# Designing a minibinder against a lipocalin-like protein

The target is a lipocalin-like domain-containing protein from Flavobacteriaceae: MKYIKLSLLICVTFLLFPSCNNDDDNTNSSTTINGTWHLKNVRGGFVGINIDYTRGEVFYDFNLNNNTVNITNNILTTGPEDIYAGLDSGTYSIRIEQNGTTETLFIDNVDKGTIDLQGNTLQLDDNIAADGFLMEFER

The starting design is an 83-residue minibinder: EPEVTLVYRISEDNIYIDIDIDGYPATLVVPKESIDKEPNFAKSKQDPDVQVAVFVTKDTIKVSFATKNKPTRFNLEVPIENQ

Predicted complex (target, then binder):
């Protein structure tokens, strides 16, 4: 009897009991970007935009198990909220590049900036200090 | 490196700004109430993916050329004459 067969049986049992890993399902979302984040604000740029968003208008649902993000974008207004809200609704591939202590998020191979995760706040900093943009999300 | 021209005229209530980017015109009417407060926006009639954002201060017109997938494609700053 090999450990490979026992490990496979354990993996099958684990997959059949989603609640058996409550700590994994209820992981500290504040330690990874996995899960749902609601867009709260976009600010910066050369002209100095600063746009607040209402919870539920735009949200990103990251799935780090399959390296995707599902984006819901419900912006219906014509104007700057539409322009700066980012990508339309859809499922996109993601990757996170680590360079020292810095993590950079890419969505469909487009650099979305440096990840700054502080508790229930996620910031994507695309060089706001150099006339770039900062997207701020909340759980 | 687009060719950009900008012409502005200051009236009693507004600043009128005509911008041409590589032959694609956009016009903005900036109320003086917006000076130092908020950016103003116009869409290109010839390319709906192209939008012009301006922020007018007492001394300058700041211009950003944006699209939905690339909000900063081009920046321009033009001084405002005191007359």

The site joins a target loop carrying Phe46, Val47 and Ile49 to a partly helical stretch from Pro80 to Asp88, with Phe133 nearby. It offers hydrophobic and aromatic side chains alongside the acidic Asp82 and Asp88. The binder meets it with several strands and their connecting loops.

Every structure and every change in binding described here is computed, not measured. Each trial makes substitutions in the current lead, the best binder so far, which at first is the starting design.

## Strands facing the target's Phe46 loop and Tyr84

Q: Trial 1 changes alanine 53 to methionine and glutamate 77 to glutamine. Ala53 grazes the target's Val47 and Tyr84, and Glu77 grazes its Phe46. Are these substitutions predicted to weaken the interaction?

A: Yes, the predicted interaction weakens, and the variant cannot be placed reliably on the target. Methionine may crowd a small space, but the two effects cannot be separated. Both substitutions are dropped.

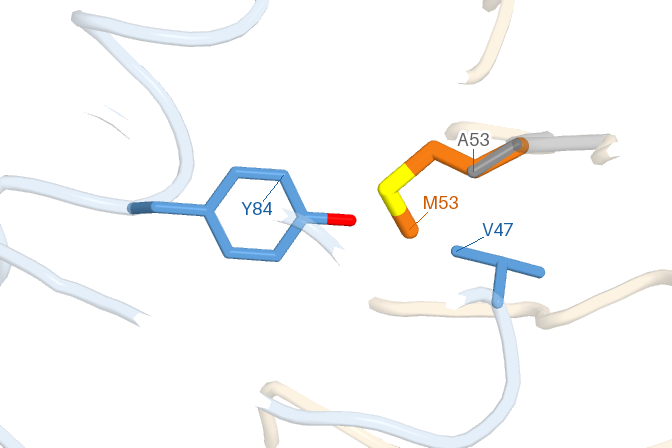
Alanine 53 to methionine, overlaid on the earlier pose near target Val47 and Tyr84, with the old side chain gray, the new one orange and target residues blue. Here and below, any dashes link polar atoms that lie close in one sampled model; the description keeps to bonds found in a majority of the models.

Q: Trial 2 changes phenylalanine 41 to glutamine and asparagine 75 to histidine. Phe41 rests against target Ile49, Pro80 and Tyr84, and Asn75 against target Phe46. Is predicted binding diminished?

A: Yes, greatly, and the pair is discarded. No dependable pose emerges. A polar amide seems a poor replacement for a ring among hydrophobic neighbours, though the histidine may contribute too.

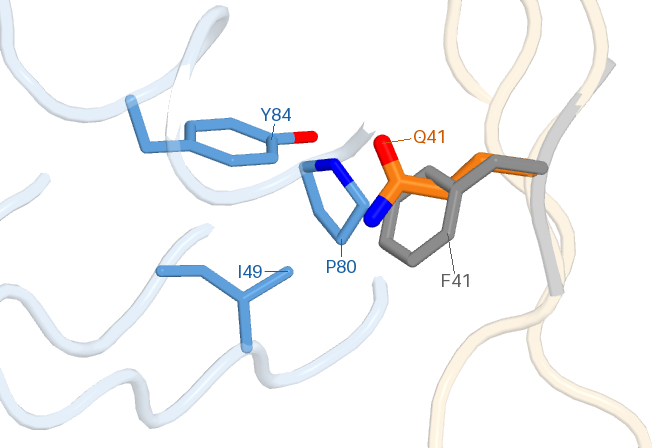
Phenylalanine 41 to glutamine, overlaid on the earlier pose beside target Ile49, Pro80 and Tyr84.

Q: Trial 3 changes isoleucine 17 to valine and asparagine 75 to tyrosine. Ile17 has no lasting contact with the target, while Asn75 lies against its Phe46. Would this variant be expected to lose grip?

A: Yes, its predicted grip loosens, so the current lead stays. The binding position becomes uncertain. Tyrosine might be too bulky, or the shorter valine might unsettle the binder's own packing.

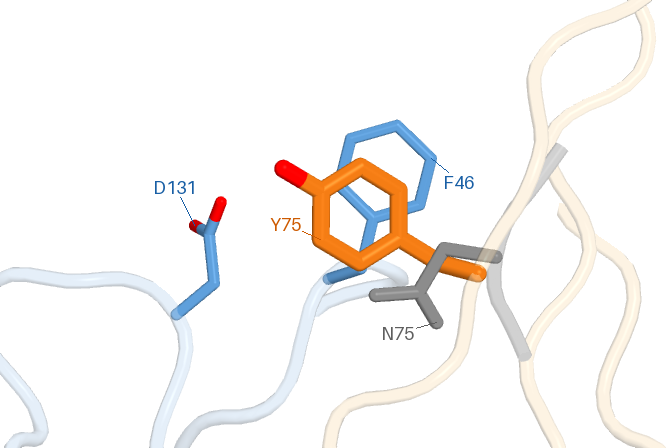
Asparagine 75 to tyrosine, with target Phe46 and Asp131.

## The loop near the target's Leu87

Q: Trial 4 changes asparagine 69 to lysine. Asn69 only brushes target Leu87. Which is predicted to bind more tightly, the variant or the current lead?

A: Neither; they look about equivalent, and Asn69 stays. The pose shifts, the backbone of Lys69 hydrogen-bonds to target Lys112, and binder Lys70 settles against target Val110. A backbone bond needs no particular side chain, so the lysine itself may add little.

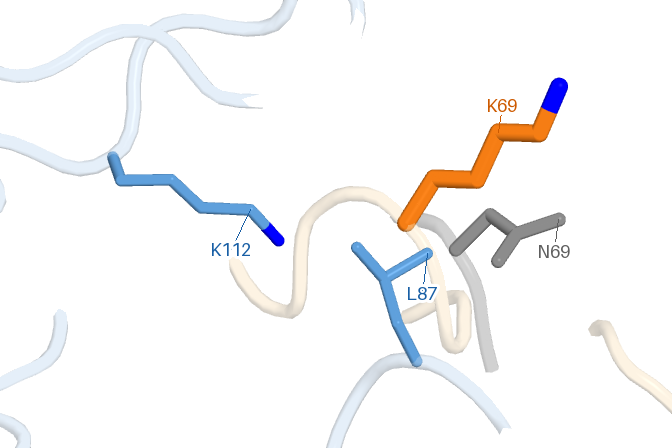
Asparagine 69 to lysine, with target Leu87 and Lys112.

## Strands over the target's Phe46, Val47 and Ile49

Q: Trial 5 changes phenylalanine 41 to methionine. The ring contacts target Ile49, Pro80 and Tyr84. Is predicted binding stronger or weaker?

A: Weaker, and Phe41 stays. The modelled complex has no trustworthy arrangement. Methionine is hydrophobic, but its flexible chain probably cannot replace a broad, rigid ring.

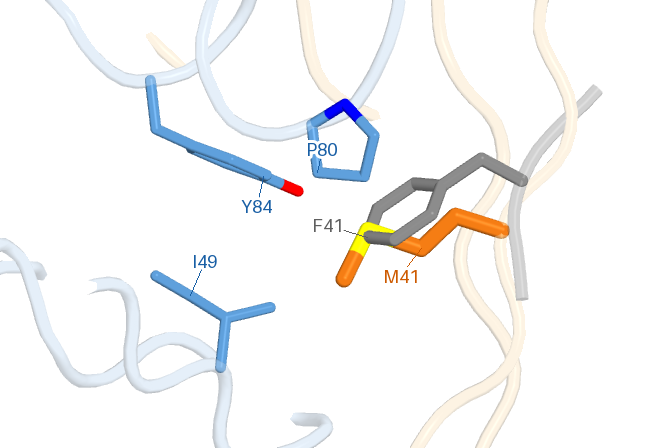
Phenylalanine 41 to methionine, with target Ile49, Pro80 and Tyr84.

Q: Trial 6 changes serine 64 to valine. Ser64 sits against target Val47. Does this hurt predicted binding?

A: Yes, it hurts, and the valine is not kept. The pose is too uncertain to read contacts from. Two valines might seem natural partners, but there may be too little room for a branched side chain.

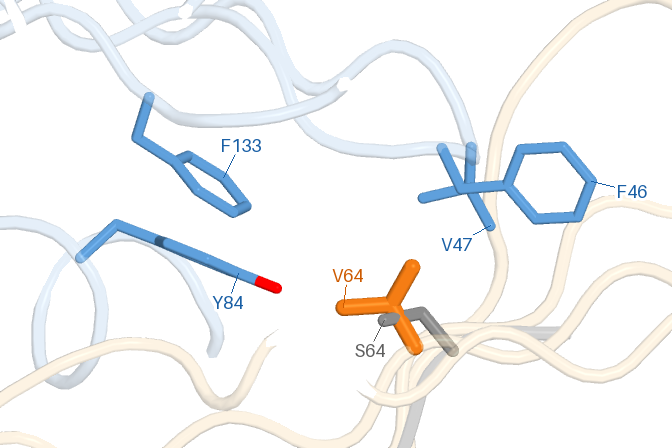
Serine 64 to valine, with target Phe46, Val47, Tyr84 and Phe133.

Q: Trial 7 changes phenylalanine 41 to leucine, again at the contact with target Ile49, Pro80 and Tyr84. Is the interaction predicted to weaken?

A: Yes, it weakens, with no reliable placement, and the current lead stands. Both leucine and methionine fall short, which suggests that the ring's size and flat shape matter beyond its hydrophobicity.

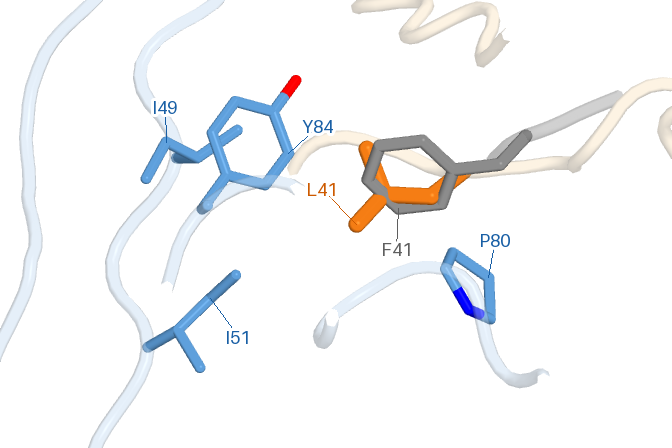
Phenylalanine 41 to leucine, with target Ile49, Ile51, Pro80 and Tyr84.

Q: Trial 8 changes serine 64 to tyrosine, where the serine meets target Val47. Is computed binding diminished?

A: Yes, sharply, so Ser64 remains. No clear docking position is found. Tyrosine is much larger than valine and fares worse, as would be expected if space here is tight.

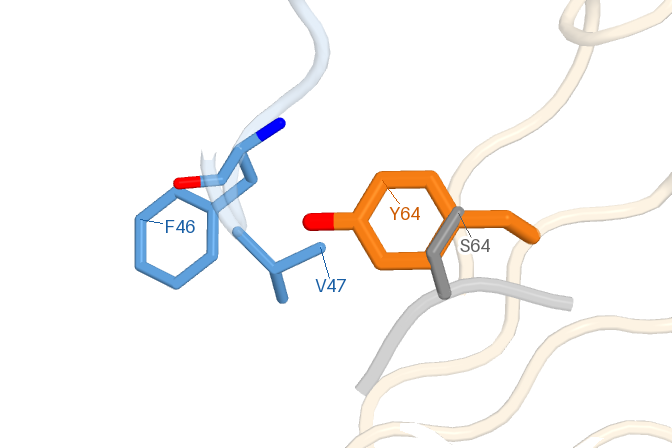
Serine 64 to tyrosine, with target Phe46 and Val47.

Q: Trial 9 changes lysine 62 to leucine. Lys62 lies against target Phe46. Would the variant be expected to lose grip?

A: Yes, its predicted grip loosens, and Lys62 stays. The variant's pose is unresolved. Lysine can lay its long chain along an aromatic ring and bring a positive charge to its face, and leucine may lack the reach or the charge.

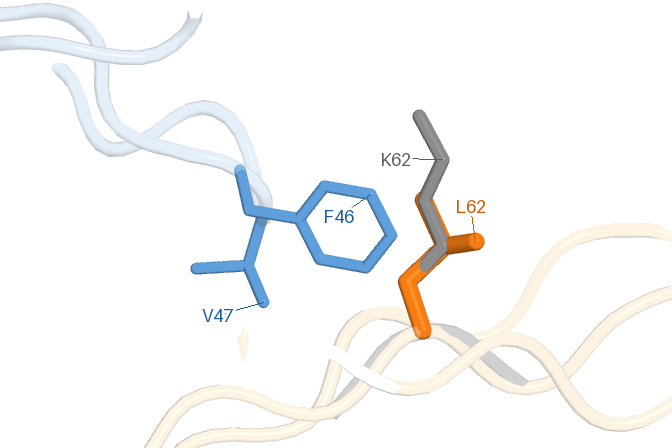
Lysine 62 to leucine, overlaid on the earlier pose near target Phe46 and Val47.

Q: Trial 10 changes asparagine 75 to glutamate. Asn75 also touches target Phe46. Which is predicted to bind more tightly, the variant or the current lead?

A: The current lead, which is retained. The variant has no convincing pose. Target Asp131 is nearby, so repulsion between the acids is a plausible cause.

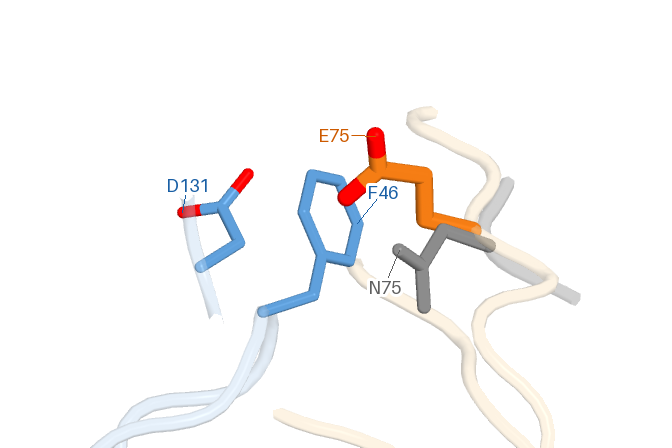
Asparagine 75 to glutamate, overlaid on the earlier pose near target Phe46 and Asp131.

## The loop and strand around the target's Phe133

Q: Trial 11 changes proline 71 to isoleucine. Pro71 nestles against target Tyr84 and Phe133. Is predicted binding stronger or weaker?

A: Neither; it is about equal, and Pro71 stays. Isoleucine touches the same rings in a shifted pose. Binder Lys68 gains a backbone-to-backbone hydrogen bond with target Leu87 but loses its salt bridge to target Asp82, while binder Lys70 reaches target Val110. These changes may cancel out.

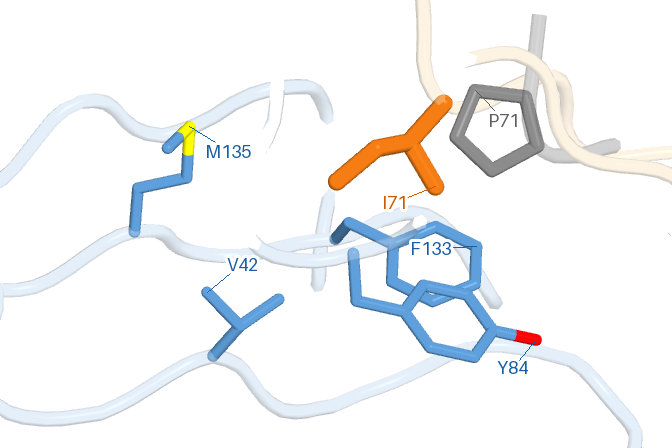
Proline 71 to isoleucine, with target Val42, Tyr84, Phe133 and Met135.

Q: Trial 12 changes asparagine 69 to tyrosine, at the light contact with target Leu87. Does this hurt predicted binding?

A: No, it is essentially unchanged, and the tyrosine is not adopted. Tyr69 leans on target Leu87 and hydrogen-bonds to target Asp88. Added contacts need not pay, perhaps because they replace comparable ones with water.

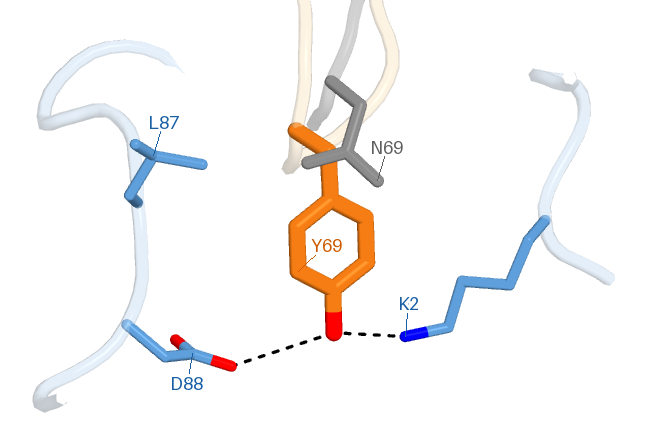
Asparagine 69 to tyrosine, with target Lys2, Leu87 and Asp88.

Q: Trial 13 changes proline 71 to leucine, against target Tyr84 and Phe133. Is the interaction predicted to weaken?

A: No, it tightens, and this variant becomes the current lead. Leu71 keeps both rings and also reaches target Ile83. As the pose shifts, binder Pro39 and Ala53 meet target Val47, Ser64 leaves it, and binder Asp49 comes near the like-charged target Asp88. Isoleucine gave no such benefit, so shape probably matters: leucine branches farther from the backbone and may fit this patch better.

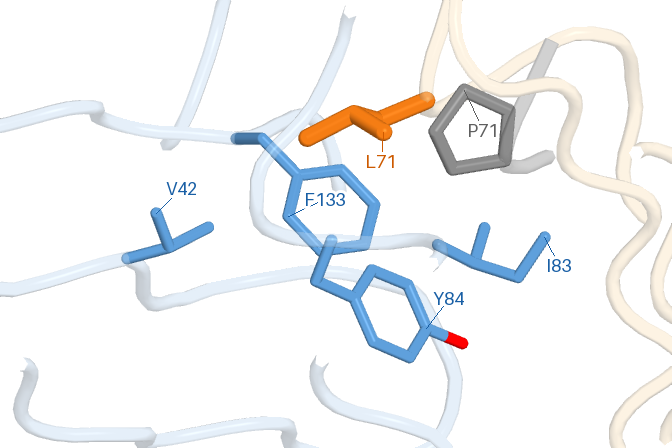
Proline 71 to leucine, with target Val42, Ile83, Tyr84 and Phe133.

Q: Trial 14 changes asparagine 75 to lysine, where the asparagine rests on target Phe46. Is predicted binding diminished?

A: No, it is about the same, and Asn75 stays. Lys75 keeps the Phe46 contact and forms a salt bridge with target Asp131. Binder Ala66 and Arg73 pick up target Tyr84 and Gly132, respectively. However, binder Pro39 and Ala53 lose target Val47, and Leu71 loses target Ile83, which may offset the charge pair.

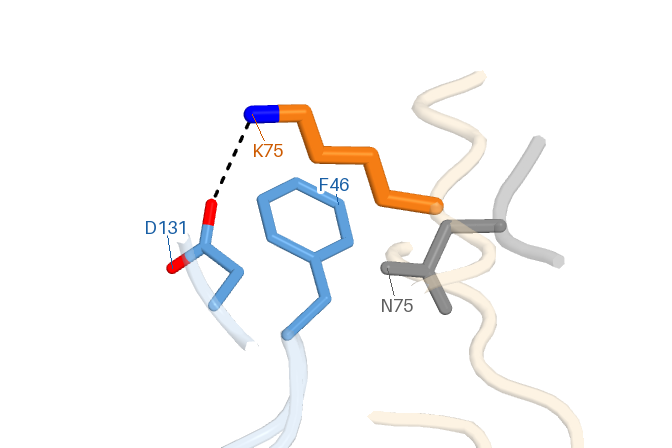
Asparagine 75 to lysine, with target Phe46 and Asp131.

Q: Trial 15 changes asparagine 69 to glutamate. In the current lead, Asn69 lies against target Leu87 and its backbone hydrogen-bonds to target Lys112. Would the variant be expected to lose grip?

A: No, its predicted grip tightens greatly, making it the current lead. Glu69 keeps the same contacts, so these alone do not explain the gain. Elsewhere, binder Gln51 and Ala66 meet target Tyr84, Ser64 replaces Ala53 against target Val47, and binder Lys70 leaves target Val110. Binder Asp49 is also no longer close to target Asp88. That relief may help, as may attraction to target Lys112, although no salt bridge to it appears.

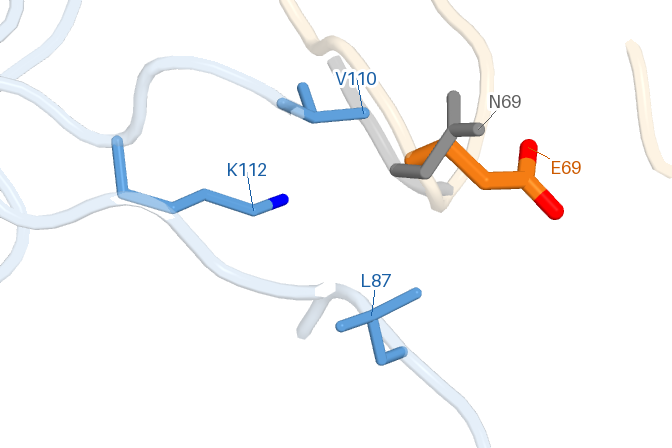
Asparagine 69 to glutamate, with target Leu87, Val110 and Lys112.

Q: Trial 16 changes leucine 71 to asparagine. Leu71 now sits against target Tyr84 and Phe133. Which is predicted to bind more tightly, the variant or the current lead?

A: The current lead, so Leu71 is kept. Asn71 still touches both rings, while binder Gln51 loses target Tyr84 and binder Lys70 regains target Val110. An amide is about leucine's size, but shielding it from water in an aromatic patch is probably costly.

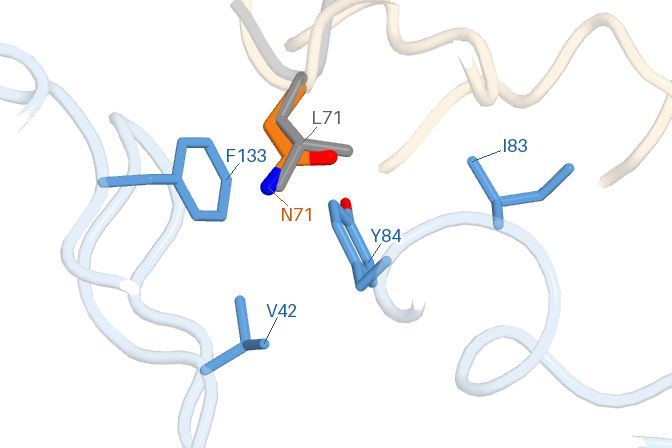
Leucine 71 to asparagine, with target Val42, Ile83, Tyr84 and Phe133.

## Around the target's Ile83

Q: Trial 17 changes lysine 43 to phenylalanine and aspartate 49 to valine. Lys43 hydrogen-bonds to the backbone of target Thr78 and Gly79, forms a salt bridge with target Asp82 and rests on target Ile83. Asp49 just skims that isoleucine. Is predicted binding stronger or weaker?

A: Much weaker, and neither substitution is kept. Phe43 lies against target Thr78, Gly79 and Ile83 but cannot make lysine's polar bonds, and Val49 has no persistent target contact. Binder Lys68 gains a salt bridge to target Asp82, evidently without making up the loss. Removing Lys43 is the likelier cause, though it is not tested alone.

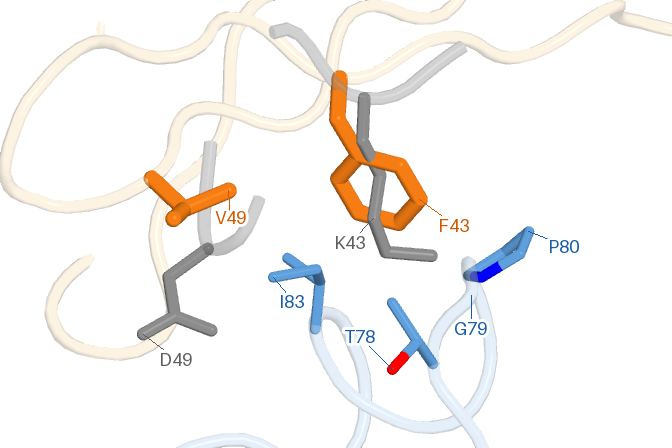
Lysine 43 to phenylalanine and aspartate 49 to valine, with the old binder overlaid on the new pose near target Thr78, Gly79, Pro80 and Ile83.

Q: Trial 18 changes aspartate 49 to asparagine and glutamine 51 to leucine. Asp49 skims target Ile83, and Gln51 contacts target Pro80, Ile83 and Tyr84. Does this pair hurt predicted binding?

A: No, it helps, and the variant becomes the current lead. Both new residues keep their predecessors' contacts. Binder Ala53 replaces Ser64 against target Val47, Ala66 leaves target Tyr84, and Lys43 loses its hydrogen bond to target Gly79. Leucine plausibly suits its hydrophobic neighbours, and asparagine removes a negative charge near an acidic surface, but neither can be credited alone.

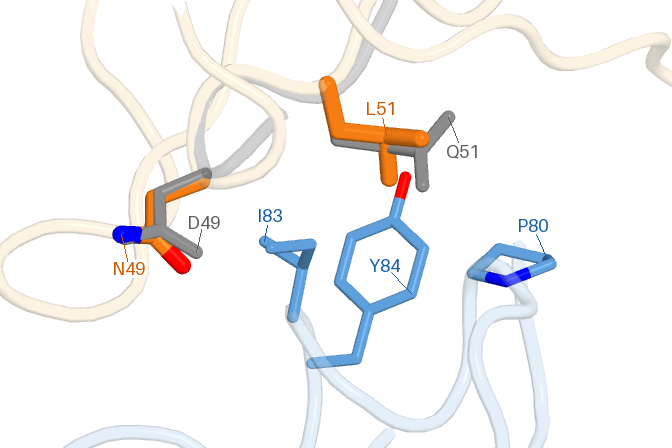
Glutamine 51 to leucine and aspartate 49 to asparagine, with target Pro80, Ile83 and Tyr84.

## What this target wants from a binder

The best design overall carries Asn49, Leu51, Glu69 and Leu71: EPEVTLVYRISEDNIYIDIDIDGYPATLVVPKESIDKEPNFAKSKQDPNVLVAVFVTKDTIKVSFATKEKLTRFNLEVPIENQ

Its interface is modelled with confidence, and it is predicted to bind far better than the starting design.

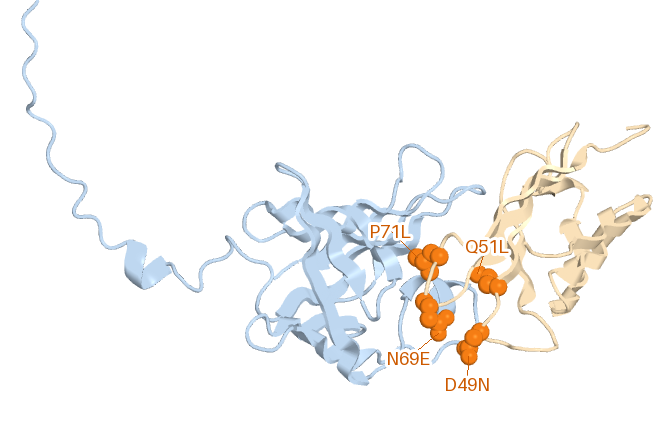
The whole final complex, with the target pale blue, the binder pale orange and side chains that differ from the start as orange spheres.

The predictions favor well-fitted hydrophobic side chains around the target's Tyr84. Binder position 41 prefers phenylalanine, against target Ile49, Pro80 and Tyr84. Position 71 prefers leucine, between target Tyr84 and Phe133. Leucine also appears to suit position 51, supported only together with Asn49.

Around this core, the favored design uses charge. Binder Lys43 and Lys68 form salt bridges with target Asp82, Lys68 also with target Asp88, and Lys70 with target Asp126, though none of these lysines is tested alone. Glutamate at 69, by target Leu87 and Lys112, gives the largest predicted gain, for reasons that remain uncertain.

Target Val47 is covered by binder Pro39, Ala53 and Phe55, and the predictions favor keeping nearby position 64 small. Against target Phe46, they favor lysine at 62 and accept asparagine or lysine at 75.

The predictions argue against aliphatic replacements for Phe41, bulk at 64, leucine at 62, asparagine at 71, glutamate at 75 and, less certainly, giving up the polar bonds of Lys43.